Client: The target is YokI, a bacterial protein from the SPBc2 prophage: MKSKDGGKGKTTEPYDVVPYRPSNSPLENHHGVMDVWAKHNVPDYVSRGANTPTIALTQEQHNATKAVYRQWLFDKTGKKVGGKVDWKSVSPKEIQELTEKMFDVANVPRLARQEYYRAFNQYNFRE
The starting binder is a nanobody: DVQLQASGGGSVQAGGSLRLSCVASQNIDDFIQMGWYRQVPGSQRERVALIFFDLIEYAGSVEGRFTISRDNAKNSIYLQMNNLKPEDSAVYYCRAASHSVYWGQGTQVTVSS

Computed backbone of the complex, before any changes:
């Protein structure tokens, strides 16, 4: 859904790279690099931080990414429910592969993925 | 702990080429980010090139002339530097980031007119 009124900015569209909060649309803000992984592996990362870059997806797209995550979790732990992951043992290569699978199922265009990675890198790995 | 060993620096005439190498003491799949920085005396260290997941970025001053690459089998990244200019003269440093940030020892690049 788009929202415009006097003095408000542009309405968020699918694939926009936006801060996690505030949510200014009916779209859902997807953590491309998973929040729980970044919490354990990215220095000084603030879990669910309002300014963390995310990518806006429709509910249908976001649900598809969650299905990818659930299958990955099952493959990793052998459990449908209650599996525990040692997130520090999940390599950057492994999480990158998961990130890309989620983007694939949500049909995220290459340029939007690059914008997302740039924003995430700038926010979390400034010099 | 993590060690990064940079090499390949040297002296070259303007217009020439050099290839820098950085070998990590561990599997480079364990780093979120790797890249090259450079520093001239009296200035801050500046980013030259980086690899971050599927993203490769270059400083504007080197884009089109420098190429960063990685070879996971050798736990290495490289910086191919073509069409070198005197202003590229600096100490070049390899950097890797994971839960911490690691720096290699520098390698001197000198480009003469």
């Amino acid at each position: 859904m788009k929202s415009k009124d006097g003095g408000k900015g542009k309405t968020t569209e699918p694939y926009d790279v936006v801060p996690y909060r505030p949510s200014n649309s009916p779209l859902e803000n997807h953590h491309g690099v998973m929040d729980v992984w970044a919490k354990h592996n990215v220095p000084d990362y603030v879990s669910r931080g309002a300014n963390t870059p995310t990518i806006a997806l429709t509910q249908e797209q976001h649900n598809a990414t969650k299905a990818v995550y659930r299958q990955w979790l099952f493959d990793k732990t052998g459990k449908k429910v209650g599996g525990k992951v040692d997130w520090k043992s999940v390599s950057p290569k492994e999480i990158q592969e998961l990130t890309e699978k989620m983007f694939d199922v949500a049909n995220v265009p290459r340029l939007a993925r690059q914008e997302y990675y740039r924003a995430f890198n700038q926010y979390n790995f400034r010099e | 702990d993590v060690q990064l060993q940079a090499s390949g620096g040297g002296s070259v005439q303007a217009g020439g080429s050099l290839r820098l190498s950085c070998v990590a003491s561990q599997n480079i799949d364990d780093f979120i980010q790797m890249g090259w920085y450079r520093q001239v005396p009296g200035s801050q260290r500046e980013r030259v090139a980086l690899i971050f997941f599927d993203l490769i970025e270059y400083a504007g001053s080197v884009e089109g002339r420098f190429t960063i690459s990685r070879d996971n089998a050798k736990n290495s990244i490289y910086l191919q530097m073509n069409n070198l200019k005197p202003e590229d003269s600096a100490v070049y440093y390899c950097r890797a980031a994971s839960h911490s940030v690691y720096w290699g020892q520098g390698t001197q690049v000198t480009v003469s007119s």
Where do they meet?

Consultant: On a mostly helical surface, where the binder's CDR1 and CDR2 loops cover the target's Trp37, Pro92, Tyr117 and Phe125, near its charged Lys93, Glu100, Arg118 and Glu127. Numbering is sequential along each chain, with no antibody scheme. Every structure and binding outcome here is computed, and none is measured.

Client: With leucine in place of Met34 in CDR1 and arginine in place of His99 in CDR3, does the binder retain, exceed or fall short of its starting affinity?

Consultant: It is predicted to exceed it, and becomes the current lead. His99 only grazes the target's Asn41, whereas the longer arginine lies against it and forms a hydrogen bond. Neither side chain at 34 keeps a target contact, but the changes come together, so they share the credit.

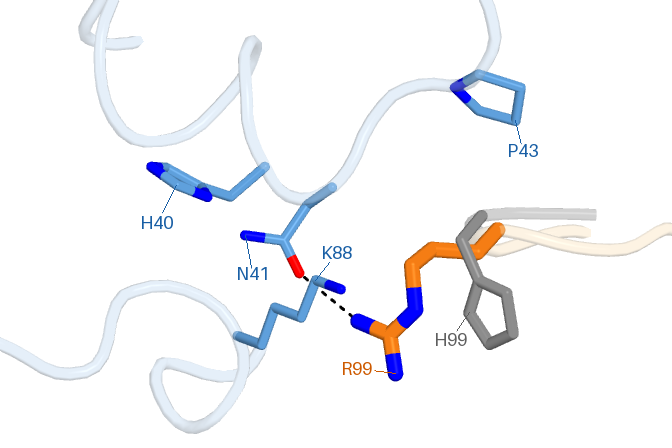
Arginine in place of His99, near the target's Asn41 and Lys88, with the old side chain gray, the new one orange and target residues blue. Here and below, any dashes link polar atoms that lie close in one sampled model; some don't hold up in repeat predictions, and the text doesn't count them.

Client: How would glycine in place of Leu50 and tryptophan in place of Phe52, both in CDR2, plus lysine in place of Arg99, alter the interaction?

Consultant: They are expected to weaken it greatly. Tryptophan meets the same target residues as Phe52: Tyr117, Phe120, Asn121 and Phe125. But glycine loses a light touch on Asn121, lysine loses the Asn41 hydrogen bond, and the binder's Asp29 loses its bonds to the target's Lys93. Perhaps the fit shifts.

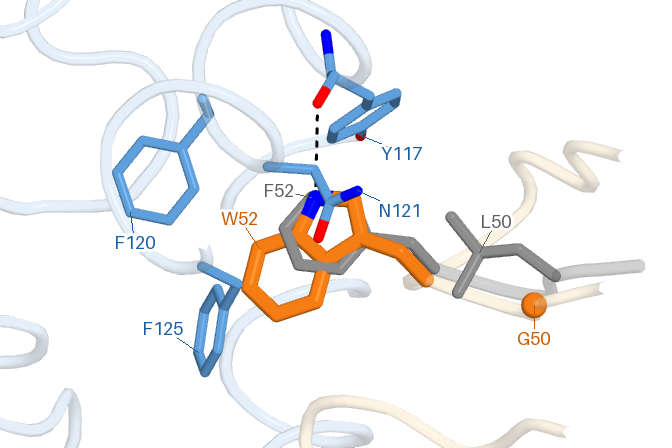
Tryptophan in place of Phe52 and glycine in place of Leu50, with the target's Tyr117, Phe120, Asn121 and Phe125.

Client: Will tryptophan in place of Asp54, in CDR2, bind worse?

Consultant: No, about equally in the model, so the current lead stays. It removes a negative charge beside the target's Glu100, hydrogen-bonds to that residue and reaches Arg110, Arg113 and Gln114. Losses elsewhere, including the binder's Phe52 leaving the target's Phe125, may cancel the benefit.

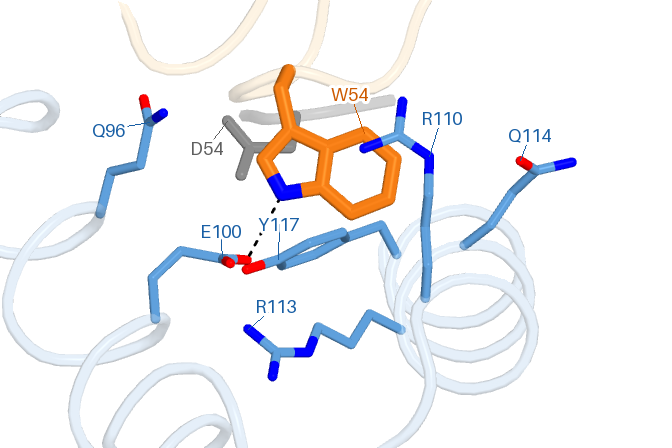
Tryptophan in place of Asp54, near the target's Glu100, Arg113 and Tyr117.

Client: In which direction does methionine in place of Gln33, in CDR1, push binding?

Consultant: Downward, by prediction. Glutamine hydrogen-bonds to the target's Asn121 and rests on Phe125. Methionine keeps Phe125 and meets Glu127, but gives up the bond, apparently a poor trade in this design.

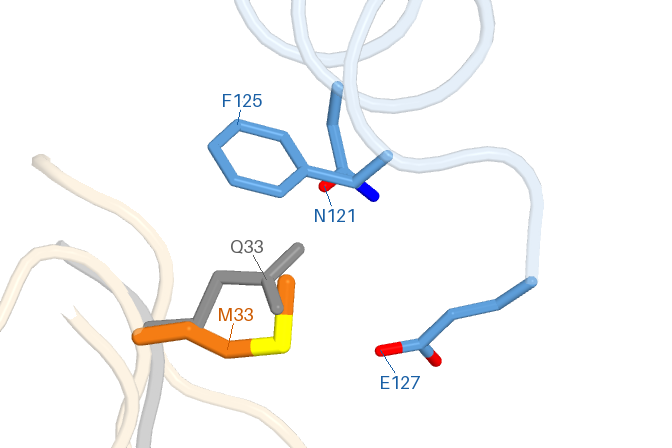
Methionine in place of Gln33, with the target's Asn121, Phe125 and Glu127.

Client: Is proline in place of Ser98, in CDR3, a gain in affinity?

Consultant: No, predicted affinity drops sharply. Serine only brushes the target's Asn41 and Pro43, so lost contact explains little. Proline's ring restricts the backbone and may distort the loop; the binder's Asp29 also loses its backbone hydrogen bond to the target's Lys93.

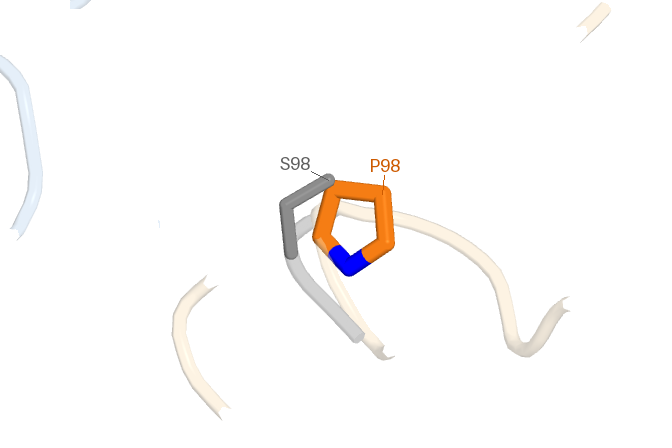
Proline in place of Ser98, with no target residue close enough to draw.

Client: Take arginine in place of Leu50, glycine in place of Asp54 and alanine in place of Ser98. Is binding increased, decreased or unchanged?

Consultant: Decreased, in the model. Arginine gains a salt bridge to the target's Glu127, and alanine remains peripheral. Glycine removes the charge near Glu100 but also the packing against Tyr117, which may outweigh the new bridge.

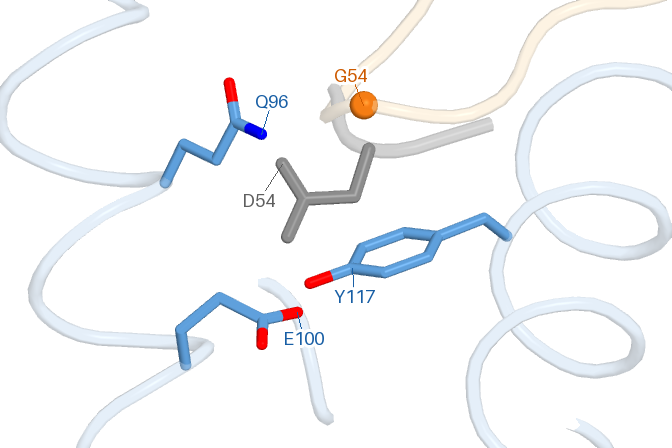
Glycine in place of Asp54, near the target's Gln96, Glu100 and Tyr117.

Client: Does methionine in place of Phe53 in CDR2, with glutamine in place of Arg99, match the current lead?

Consultant: It is predicted to fall short. Phe53 nestles among the target's Val33, Ile95, Gln96 and Tyr117; methionine misses Ile95, and may fill that space less well than a flat ring. Glutamine still bonds to Asn41, through the backbone. Either change could be responsible.

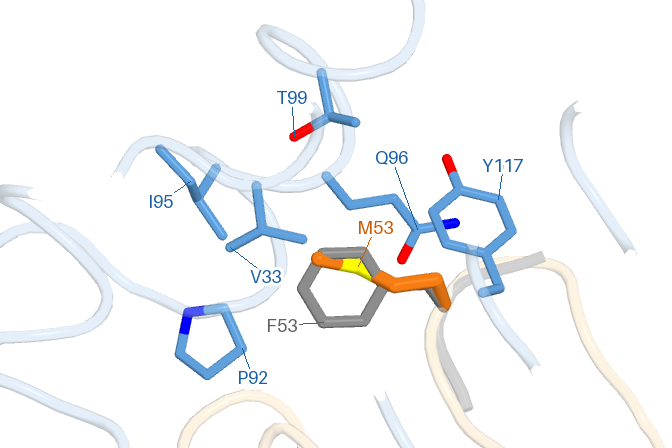
Methionine in place of Phe53, with the target's Val33, Ile95 and Tyr117.

Client: How would lysine in place of Arg99 affect the interaction on its own?

Consultant: The model suggests it wouldn't, and arginine stays. Lysine loses the hydrogen bond to the target's Asn41 and sits near the like-charged Lys88, so that bond seems dispensable. This points the second round's loss toward binder positions 50 and 52.

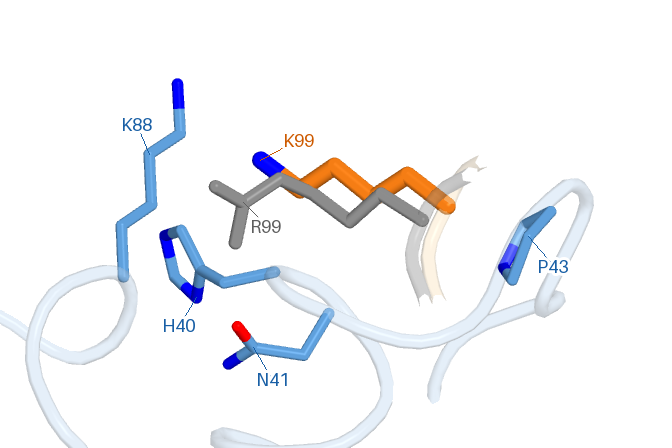
Lysine in place of Arg99, near the target's Asn41 and Lys88.

Client: Will threonine in place of Asp29 in CDR1, with phenylalanine in place of Leu50, bind worse?

Consultant: Yes, worse by prediction. Asp29 holds the target's Lys93 through a salt bridge and a backbone hydrogen bond; neutral threonine merely leans on it. Phenylalanine's closer contact with Asn121 apparently cannot compensate.

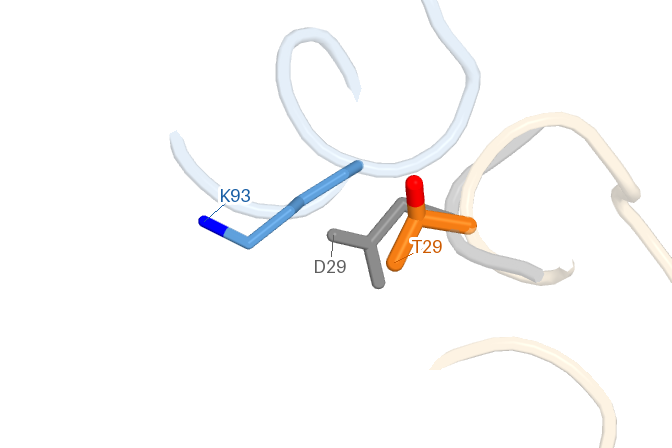
Threonine in place of Asp29, beside the target's Lys93.

Client: Which way does binding move with glutamine in place of Asp29, valine in place of Ile32 in CDR1, and leucine in place of Arg99?

Consultant: Steeply downward, as computed. Glutamine hardly reaches the target's Lys93, the smaller valine keeps Trp37 and Phe125 but loses Pro92, and leucine cannot offer Asn41 a side-chain hydrogen bond. Their separate costs are unknown.

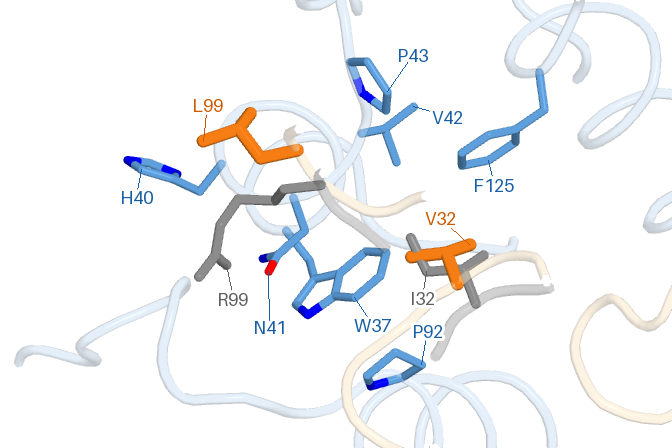
Valine in place of Ile32 and leucine in place of Arg99, with the target's Trp37, Asn41, Pro92 and Phe125.

Client: Does arginine in place of Glu57, in CDR2, raise affinity?

Consultant: No, it greatly reduces predicted affinity. Glu57 forms a salt bridge with the target's Arg118. Arginine still lies against that residue, but attraction becomes repulsion, the likely cause.

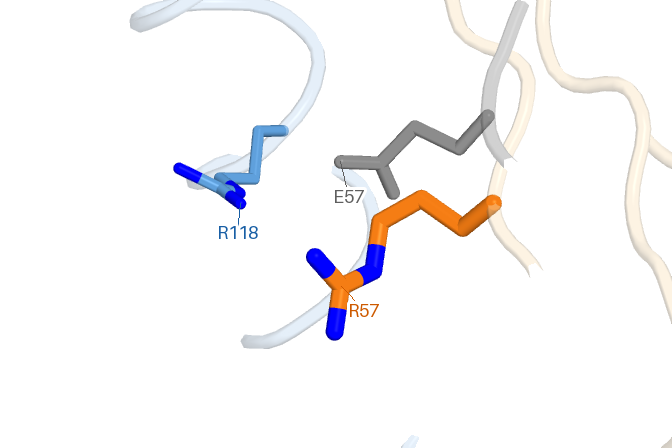
Arginine in place of Glu57, beside the target's Arg118.

Client: How would you classify aspartate in place of Phe31, in CDR1?

Consultant: As a large predicted decrease. Phe31 only skims the target's Pro92, yet with aspartate there, the binder's Asp29 loses all its contact with the target's Lys93. The ring may support the loop's shape.

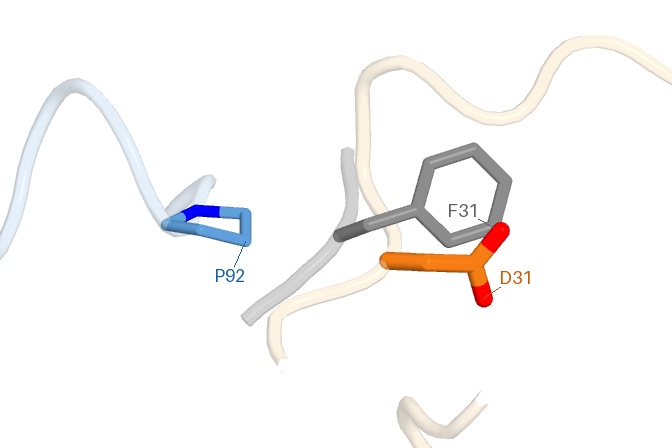
Aspartate in place of Phe31, near the target's Pro92.

Client: Does isoleucine in place of Phe53, with tryptophan in place of Glu57, retain the current lead's binding?

Consultant: It is predicted to fall far short. The model finds no reliable placement, so there are no new contacts to read. Plausibly, losing both the ring against the target's Ile95 and the charge facing Arg118 is too much.

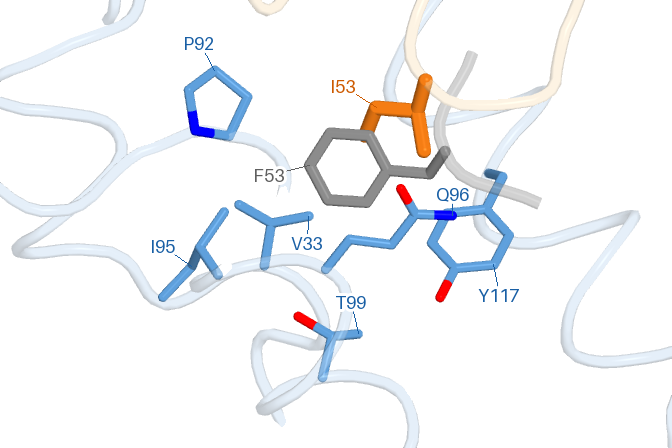
Isoleucine in place of Phe53, with the target's Val33, Ile95 and Tyr117.

Client: What would asparagine in place of Phe31 do to the interaction?

Consultant: It is expected to weaken it greatly. Asparagine still skims the target's Pro92, but the binder's Asp29 again loses its bonds to the target's Lys93. Since a neutral replacement also does this, the missing ring looks more important than aspartate's charge.

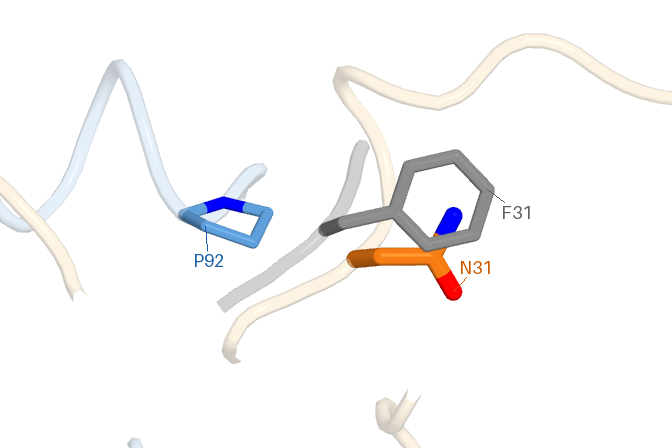
Asparagine in place of Phe31, near the target's Pro92.

Client: Will aspartate in place of Ile32, with tyrosine in place of Leu55 in CDR2, bind worse?

Consultant: Yes, far worse in the model. Aspartate keeps only the target's Pro92, abandoning Trp37 and Phe125, a greasy patch that probably suits a charge poorly. Tyrosine stays on Tyr117 but trades Arg118 for Gln114, and may contribute too.

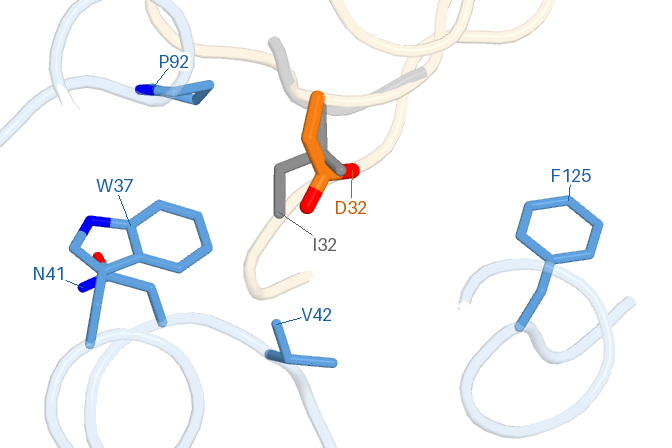
Aspartate in place of Ile32, with the target's Trp37, Pro92 and Phe125.

Client: Where do phenylalanine in place of Ile32, valine in place of Asp54 and glycine in place of Ser98 push binding?

Consultant: Upward, by prediction, and all three enter the current lead. Phenylalanine keeps the target's Trp37, Pro92 and Phe125 and adds Val42. Valine removes the like charge beside Glu100, keeps Tyr117 and adds Gln96. Glycine stays peripheral. Fuller packing and less repulsion are plausible reasons, though no change is isolated.

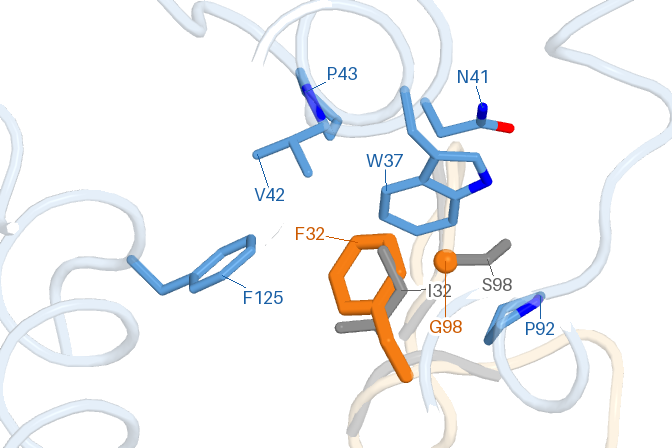
Phenylalanine in place of Ile32 and glycine in place of Ser98, with the target's Trp37, Val42, Pro92 and Phe125.

Client: Do serine in place of Leu50, arginine in place of Phe52 and asparagine in place of Phe53 improve affinity?

Consultant: No, predicted affinity plunges, and the binder has no dependable position. Two rings that cover the target's Tyr117, Phe120, Phe125 and Ile95 give way to polar groups, which probably dismantles the hydrophobic center of the interface.

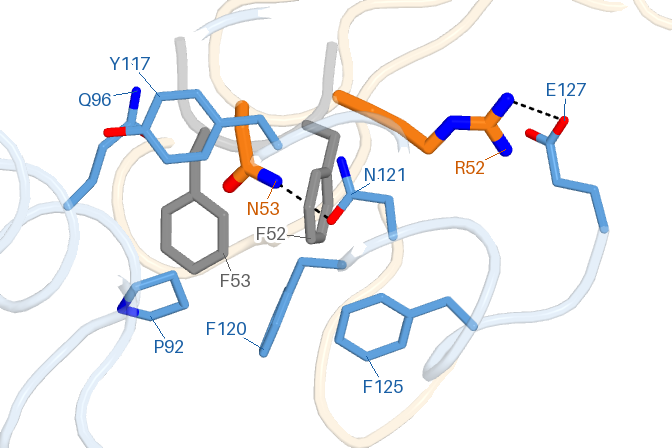
Asparagine in place of Phe53 and arginine in place of Phe52, with the target's Tyr117, Phe120 and Phe125.

Client: On the current lead, does methionine in place of Gln33 leave binding increased, decreased or unchanged?

Consultant: Increased, in the model, and it is carried forward. As in the fourth round, it gives up the hydrogen bond to the target's Asn121 and keeps Phe125, though now without meeting Glu127. The contacts don't clearly explain the reversal; the neighboring binder Phe32 may alter its surroundings.

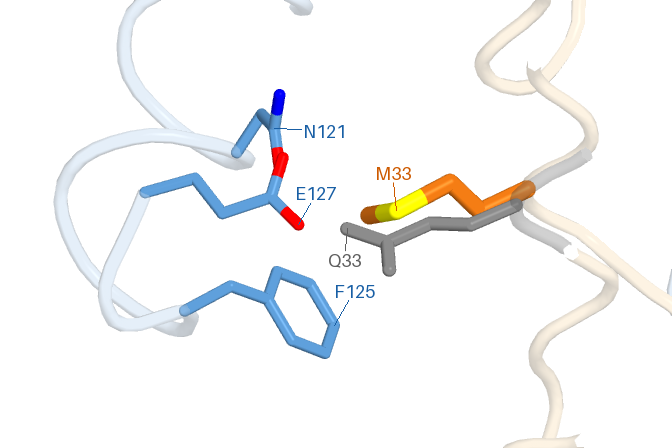
Methionine in place of Gln33, with the target's Asn121, Phe125 and Glu127.

Client: With glutamate in place of Asp29, leucine in place of Val54 and lysine in place of Gly98, does binding hold up?

Consultant: It is predicted to fall far short of the current lead. Glutamate keeps the charge but loses both bonds to the target's Lys93, suggesting that length matters too. Leucine gains a backbone hydrogen bond to Gln96 but leaves Tyr117, and lysine makes only glancing contacts. Any of them may contribute.

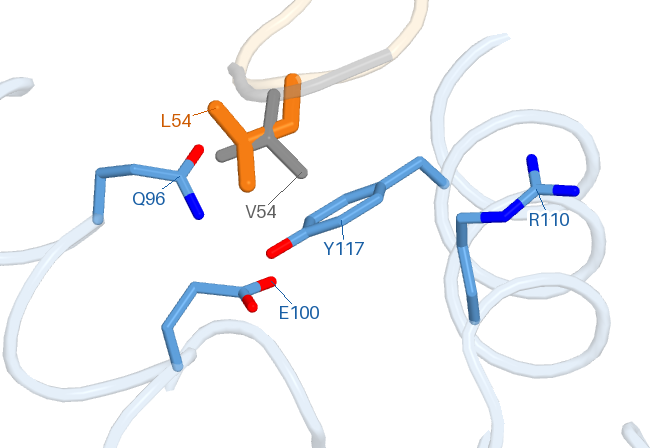
Leucine in place of Val54, near the target's Gln96, Glu100 and Tyr117.

Client: Which design comes out best?

Consultant: The one carrying Phe32, Met33, Leu34, Val54, Gly98 and Arg99, predicted to bind far better than the start, with a confidently modelled interface: DVQLQASGGGSVQAGGSLRLSCVASQNIDDFFMLGWYRQVPGSQRERVALIFFVLIEYAGSVEGRFTISRDNAKNSIYLQMNNLKPEDSAVYYCRAAGRSVYWGQGTQVTVSS

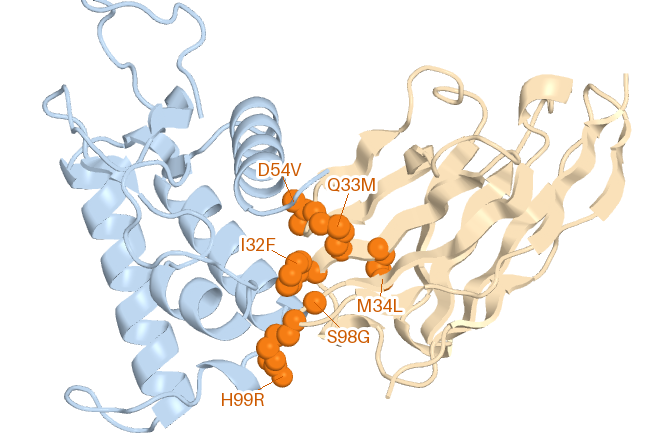
The whole final complex, with the target pale blue, the binder pale orange and side chains that differ from the start as orange spheres.

Client: So what does this target want from a binder?

Consultant: The predictions favor a hydrophobic center ringed by matched charges. Binder Phe32, Phe52 and Phe53 cover the target's Trp37, Ile95, Tyr117, Phe120 and Phe125, with binder Val54 and Leu55 adding packing on Tyr117. Around them, binder Asp29 pairs with target Lys93, and binder Glu57 with target Arg118. The target's Glu127 takes salt bridges from binder Arg47 and Arg95 and a hydrogen bond from binder Tyr37. At binder position 99, arginine and lysine fare alike.

They disfavor polar or smaller groups in that center, a positive charge facing the target's Arg118, proline at binder position 98, and small polar replacements for binder Phe31, despite its slight contact. Every design that replaces binder Asp29 fares worse. Methionine at binder position 33 is favored only after other changes, so a change is best judged in the design that will carry it.